# Nanobody variants against an acylphosphatase

The target is an acylphosphatase from Synergistales: MGRPYEGPVLTAGRQKLLVEGRVQGVGYRRWAASCALSLGLAGWVRNLPSGAVEVQARGDTQALQKLKSLLEKGPPASRVSRVTALESPPGGEEKSFSIKYD

The starting nanobody, numbered sequentially along its chain, is: QGQLVESGGGLVQPGGSLRLSCADAGDGFSDYVFAWYRQAPGKERELVARISTIDFKSYADFVKGRFTISRDNAKSTLYLQMNSLKPEDTAMYYCARQRPDNGFGYYWGQGTRVTVSA

Here is the predicted structure of the unmutated complex.
């Protein structure tokens, strides 16, 4: 086994996304987390009281762009109306990607 | 249990090519994000290329167009094809497997040395 080492990320970014549409109760959070993990991104996804889904992700900026395009499609049971990219607050300590439950 | 073992480094003239390999003796190769990093003398390690579990590839700006990362899941082997090598590419090259519990942490191999010199 190789030795553990936390190395620098050459091109790191952070992105906050608001996903609107028929996106709760359709497996969206699980699907979004799977996409983010497959891209090696950290962060979280949660349902909002408005019916929207909120995604916060950090990691490689090229992977973040790919995540956004996947989120615009969503899983088969969803109907995504809009994905809005918001400026994320600086900082964040997420090291993996998780689903936040109510 | 699994070790990352790099090979394929060596001495090459400017403009030449090398293909680096990284064998992962561990399990679950297809489930990991992998990267190549490099470290020149007196400098910090820097990302060269990264490949996700769905074959999405990212490259540092300085190597775009010259290097290609790839993986062969059947052989549990990661590759870096390096073309048009420059003296500035001289470094130790490390295979790195992303930790499942920390997307900014990696398990590293011991490295293979690449020297580009006239």
């Amino acid at each position: 086994m190789g030795r553990p080492y936390e190395g620098p990320v050459l091109t790191a970014g952070r992105q906050k996304l608001l996903v609107e549409g028929r996106v709760q109760g359709v497996g969206y959070r699980r699907w979004a987390a799977s996409c983010a993990l497959s891209l090696g991104l950290a962060g979280w996804v949660r349902n909002l009281p408005s019916g929207a889904v909120e995604v916060q992700a950090r990691g490689d900026t090229q992977a973040l762009q790919k995540l956004k395009s996947l989120l615009e499609k969503g899983p088969p049971a969803s109907r995504v109306s809009r994905v809005t990219a918001l400026e994320s607050p600086p900082g964040g300590e997420e090291k993996s990607f998780s689903i936040k439950y109510d | 249990q699994g070790q990352l073992v790099e090979s394929g480094g060596g001495l090459v003239q400017p403009g030449g090519s090398l293909r680096l390999s990284c064998a992962d003796a561990g399990d679950g190769f297809s489930d990991y994000v992998f990267a190549w990093y490099r470290q020149a003398p007196g400098k910090e390690r820097e990302l060269v290329a990264r490949i996700s579990t769905i074959d999405f590839k990212s490259y540092a700006d300085f190597v775009k167009g010259r290097f290609t990362i790839s993986r062969d899941n059947a052989k549990s082997t990661l590759y870096l094809q390096m073309n048009s090598l420059k003296p500035e590419d001289t470094a130790m090259y490390y295979c790195a497997r992303q930790r499942p519990d920390n997307g900014f942490g990696y398990y590293w191999g011991q490295g293979t040395r690449v020297t580009v010199s006239a």

Every structure and every effect on binding described here is computed rather than measured.

## CDR2 and CDR3 against the target's helices and loops

The first design carries Phe56Gln in the binder's CDR2. The phenylalanine rests against target Leu39, Gln62, Ala63 and Lys66, all in helices. In our computational screen, Phe56Gln is predicted to weaken binding greatly, so the starting design remains the incumbent, the best so far and the parent of the next design. The variant cannot be placed on the target with confidence. A flexible polar amide is probably a poor replacement for a broad nonpolar ring here.

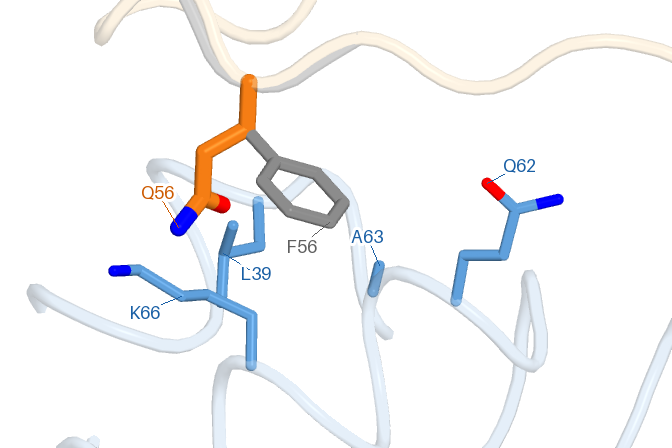
Phe56Gln, overlaid on the incumbent's pose, with the old side chain in gray, the new one in orange and target Leu39, Gln62, Ala63 and Lys66 in blue. These views use one predicted model apiece and draw its polar contacts as dashes; the text counts only contacts that most of the models share.

In CDR3, Gln98Lys replaces a glutamine that only grazes Gly40 in a target loop. Introduced into this binder, it is a large predicted setback for binding and is dropped. No reliable complex emerges. So light a contact hardly explains the result, though a longer, charged side chain may be hard to accommodate beside the target's backbone.

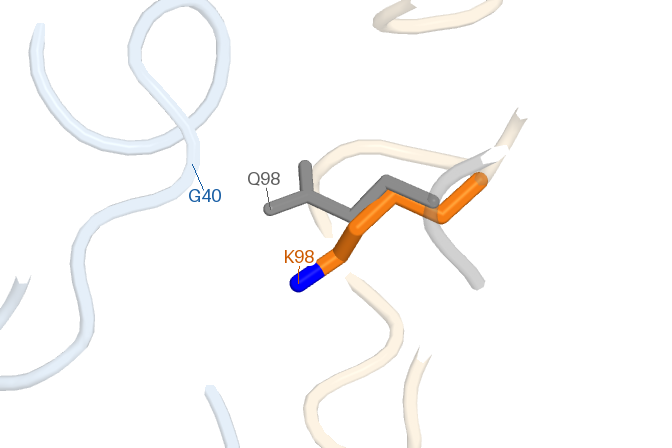
The binder's Gln98Lys substitution beside target Gly40.

Further along CDR3, Gly105Leu adds a side chain where glycine just brushes target Tyr5. The substitution makes predicted binding stronger, and this design becomes the incumbent. The leucine only skims target Glu6, while binder Trp108 loses its hydrogen bond to the backbone of target Tyr5. These contacts do not account for the gain. One possibility is that replacing glycine, the most flexible residue, steadies the loop.

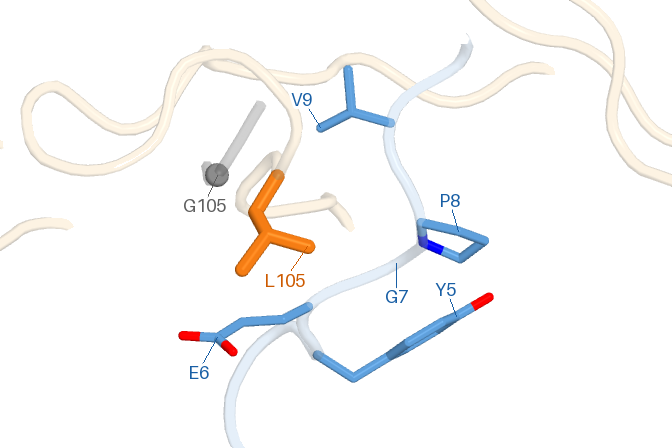
Gly105Leu alongside the target segment from Tyr5 to Val9.

Back in CDR2, Ser58Asp changes a serine that hydrogen-bonds to target Asp60 and lies against target Gln62. Applied to the incumbent, it is predicted to disfavor binding strongly, and the serine stays. The variant has no dependable position on the target. The likely trouble is that a hydroxyl able to donate a hydrogen bond to Asp60 gives way to a carboxylate that repels it.

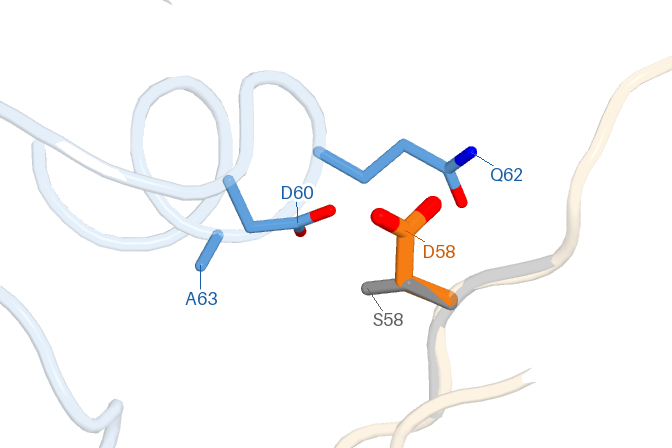
Ser58Asp, overlaid on the incumbent's pose, with target Asp60, Gln62 and Ala63.

Phe56Glu puts an acid in place of the ring that meets target Leu39, Gln62, Ala63 and Lys66. In silico, it should lower affinity for the target sharply, so the incumbent stands. The modelled complex is too uncertain to read contacts from. Glutamate could in principle pair with Lys66, but that opportunity apparently does not repay the loss of nonpolar packing.

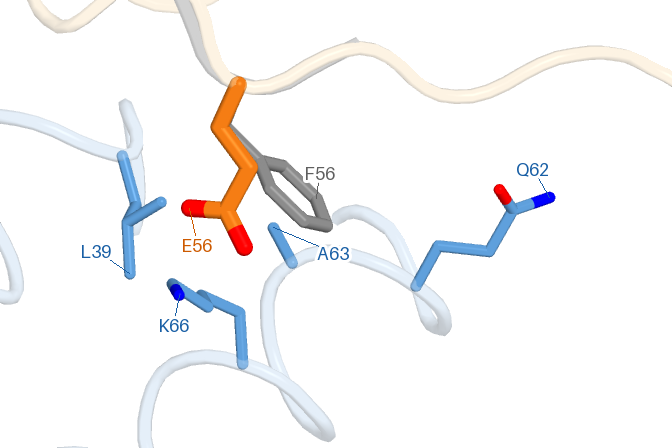
Phe56Glu, overlaid on the incumbent's pose, among target Leu39, Gln62, Ala63 and Lys66.

## The middle of CDR3, with CDR1 and CDR2

Pro100Arg replaces a CDR3 proline in faint contact with Ser96, in a loop near the target's C terminus. The prediction is that it strengthens binding, and it joins Gly105Leu in the incumbent. The backbone of Arg100 now hydrogen-bonds to Ser96, although binder Ser52 loses its bond to the backbone of target Ser38. Proline restricts backbone geometry and lacks an amide hydrogen, so its removal may matter more than the added charge.

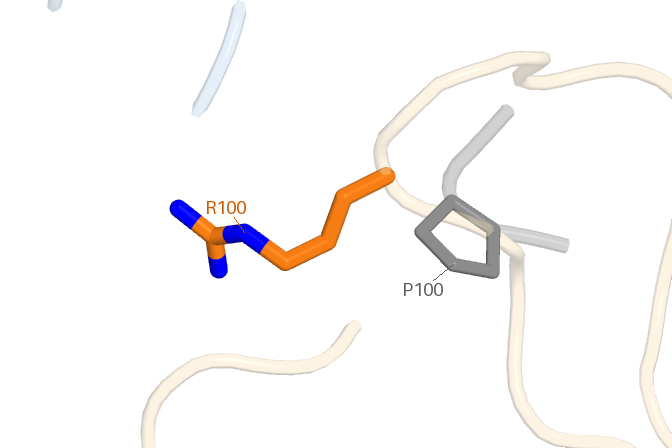
Pro100Arg in the binder, with no target residue near enough to be drawn.

Phe56Ala trims the ring that lies on target Leu39, Gln62, Ala63 and Lys66 down to a methyl group. Our screen predicts much weaker binding, and the substitution is set aside. No convincing bound arrangement is found. Because alanine adds neither charge nor polarity, this design suggests that the ring's size and shape matter in themselves.

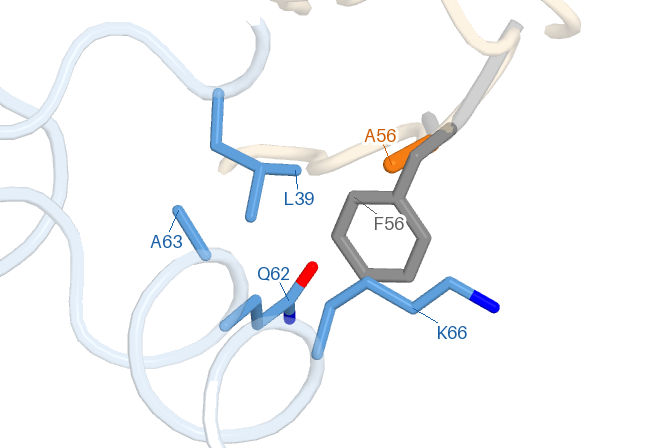
Phe56Ala facing target Leu39, Gln62, Ala63 and Lys66.

Asn102Met alters a CDR3 asparagine that sits against target Lys95. In this binder it is expected to be a major setback for binding, so the asparagine is kept. Methionine still touches Lys95, and binder Phe104 gains contact with target Gly59. However, binder Gln98 loses a hydrogen bond to the backbone of target Gly40 that it makes in the incumbent. Asparagine may therefore help shape the loop for its neighbors.

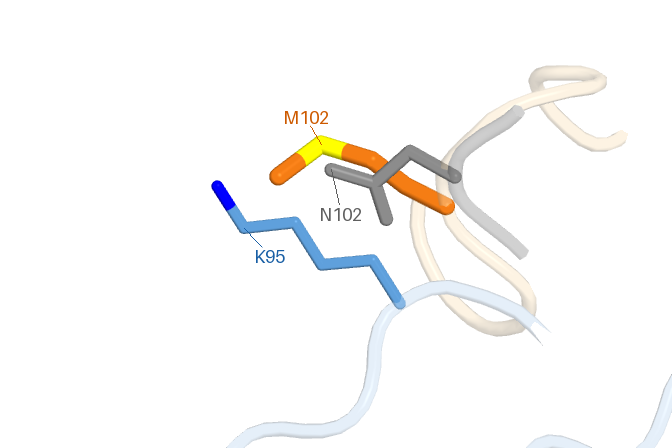
Asn102Met next to target Lys95.

Leu105Lys revisits binder position 105, where the leucine now leans on target Glu6. The change makes computed binding stronger, and the incumbent now carries Arg100 and Lys105. Lysine lies against Glu6 too. Its hydrocarbon stem can plausibly do the leucine's job while its positive tip complements the glutamate, although no salt bridge is seen in this design.

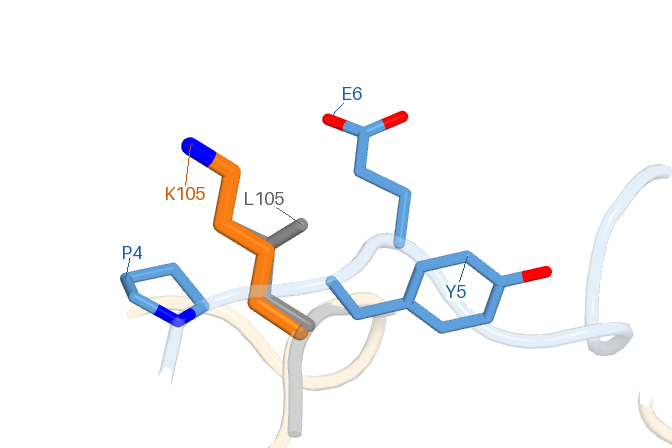
Leu105Lys with target Pro4, Tyr5 and Glu6.

In CDR1, Val33Tyr enlarges a residue that lightly touches target Ser38, Leu39 and Gly40. Applied to the incumbent, it heavily disfavors modelled binding and is not retained. The binder's placement becomes uncertain. A light contact need not mean spare room, and tyrosine may simply be too large for the spot where the target's helix runs into a loop.

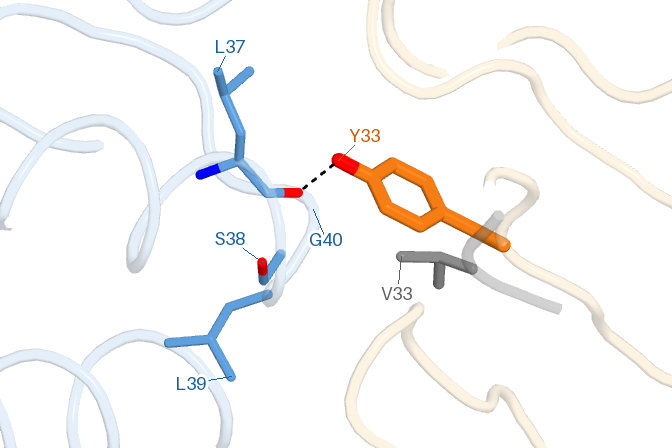
Val33Tyr beside target Leu37, Ser38, Leu39 and Gly40.

Phe56Arg offers a long, positive side chain to the phenylalanine's partners, target Leu39, Gln62, Ala63 and Lys66. In silico, affinity should fall steeply, and the incumbent is unchanged. There is no trustworthy complex to inspect. Repulsion from Lys66 could contribute, but the simpler inference, which also covers glutamine, glutamate and alanine, is that the aromatic packing is missed.

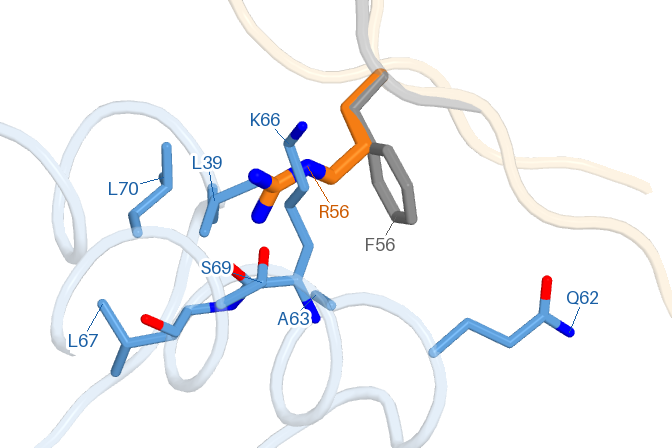
Phe56Arg, overlaid on the incumbent's pose, with target residues including Leu39, Gln62, Ala63 and Lys66.

## The target's terminal loops and helical patch

Tyr107Gln changes the end of CDR3, where the incumbent's tyrosine has no consistent contact with the target. The expectation from modelling is that it weakens binding greatly, so the tyrosine stays. The glutamine reaches target Pro4, binder Arg100 meets target Leu37, and binder Ser52 regains its bond to the backbone of target Ser38. Meanwhile, binder Gln98 loses its packing and hydrogen bond with target Gly40, and Arg100 loses its backbone bond to target Ser96. The tyrosine may support the CDR3 conformation that those contacts need.

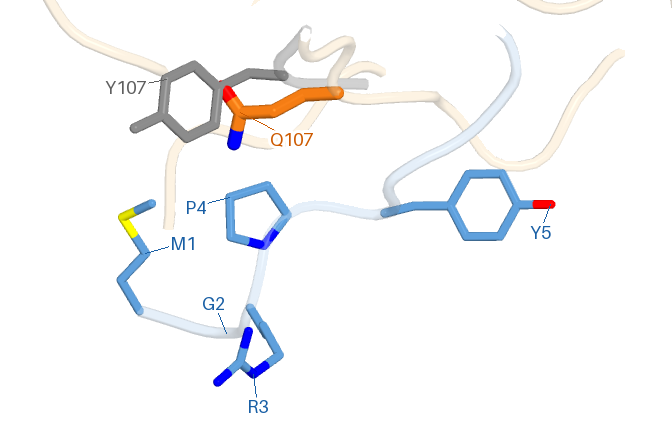
Tyr107Gln near the target's N-terminal stretch, Met1 to Tyr5.

Phe56Glu comes up again, now in a binder carrying Arg100 and Lys105, with the ring still against target Leu39, Gln62, Ala63 and Lys66. In our screen it is once more predicted to weaken binding severely, and it is discarded. As before, no bound position is assigned with confidence. The intervening CDR3 substitutions do not seem to relieve the dependence on this ring.

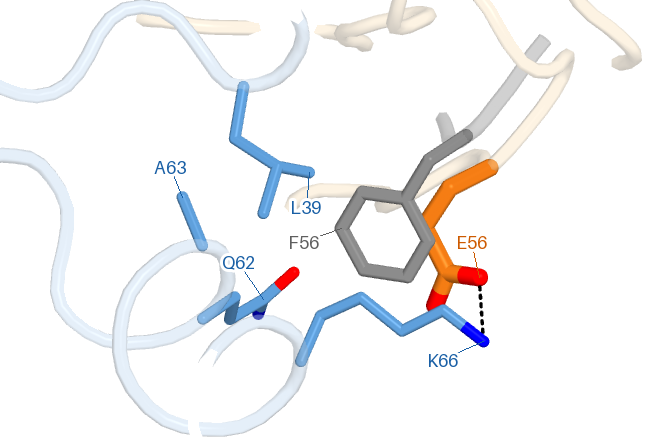
Phe56Glu with target Leu39, Gln62, Ala63 and Lys66 around it.

Asn102Trp places a bulky indole where the asparagine contacts target Lys95. Introduced into the incumbent, it is a large computed setback for binding and goes no further. Tryptophan gives up the packing on Lys95 and only grazes target Glu6. Binder Trp108 gains a backbone bond with target Tyr5 and contact with target Pro8, but binder Gln98 no longer packs against target Gly40, and binder Arg100 loses its bond to target Ser96. As with methionine, a larger, less polar residue appears to disturb the loop.

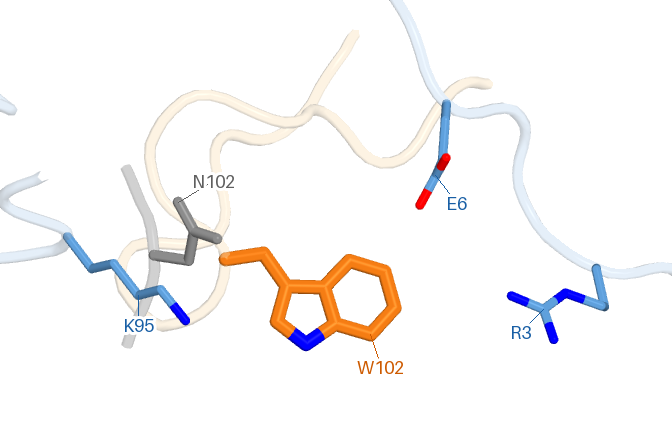
Asn102Trp with target Arg3, Glu6 and Lys95.

Gly103Trp changes the neighboring CDR3 glycine, whose backbone hydrogen-bonds to that of target Lys95. It makes predicted binding weaker, and the incumbent holds. Tryptophan keeps the backbone bond and spreads over target Leu37, Gly40, Leu41, Lys95 and Ser96. Binder Tyr37 and Tyr106 also reach target Leu10, and binder Ser52 bonds to target Ser38. Yet Gln98's packing on target Gly40 and Arg100's bond to target Ser96 both disappear, suggesting that the indole wins its contacts by displacing its CDR3 neighbors.

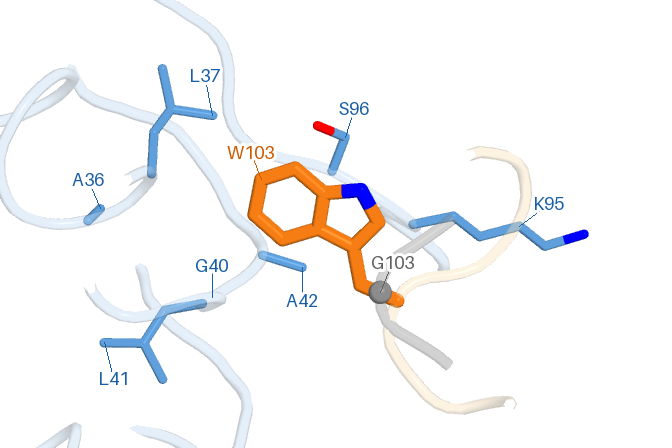
Gly103Trp among target residues including Leu37, Gly40, Leu41, Lys95 and Ser96.

Gly103Val puts a small branched side chain on the same glycine, the backbone partner of target Lys95. Applied to the incumbent, it is predicted to favor binding and is carried forward. Valine preserves the backbone bond and nestles against target Gly40, Leu41 and Ala42, while binder Tyr37 gains contact with target Leu10. Nothing is lost elsewhere. Valine probably fills space that glycine leaves empty and tryptophan overfills.

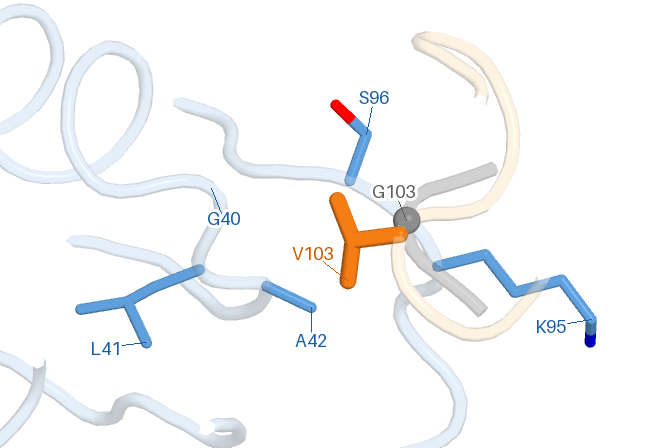
Gly103Val with target Gly40, Leu41, Ala42, Lys95 and Ser96.

## The interface as a whole

The best design combines Pro100Arg, Gly103Val and Gly105Lys, the last reached by way of leucine. It ranks far above the start in predicted binding, and its interface is modelled with confidence.

Its sequence is: QGQLVESGGGLVQPGGSLRLSCADAGDGFSDYVFAWYRQAPGKERELVARISTIDFKSYADFVKGRFTISRDNAKSTLYLQMNSLKPEDTAMYYCARQRRDNVFKYYWGQGTRVTVSA

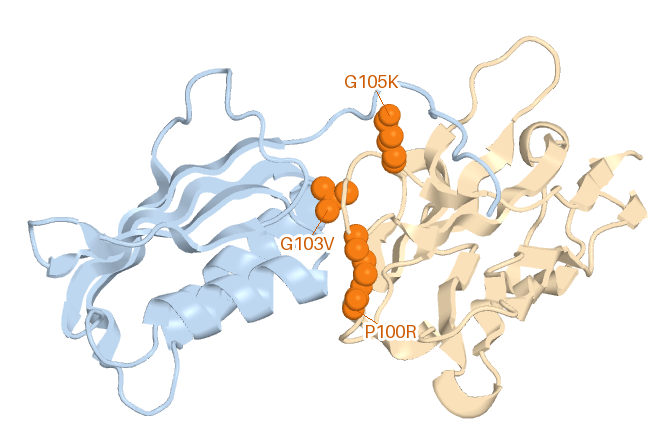
The whole final complex, with the target in pale blue, the binder in pale orange and the side chains that differ from the start as orange spheres.

In CDR2, the predictions favor an aromatic ring at binder position 56 against target Leu39, Gln62, Ala63 and Lys66, and a small hydrogen-bond donor at 58 facing target Asp60. Binder Arg50 and Thr53 bond to the target's backbone from Ser38 to Gly40, though no substitution tests them.

In CDR3, they favor glutamine at 98 bonded to target Gly40, arginine over proline at 100 with its backbone bonded to target Ser96, and asparagine at 102 beside target Lys95. Position 103 suits a compact nonpolar side chain. Position 105 suits lysine, which forms a salt bridge with target Glu6 in the final model, and 107 suits tyrosine, which there rests on target Pro4.

The predictions argue against small, polar or charged replacements at binder position 56, an acid at 58, lysine at 98, glutamine at 107 and bulky residues at 33, 102 or 103. They favor added packing that leaves CDR3's hold on target Gly40 and Ser96 intact.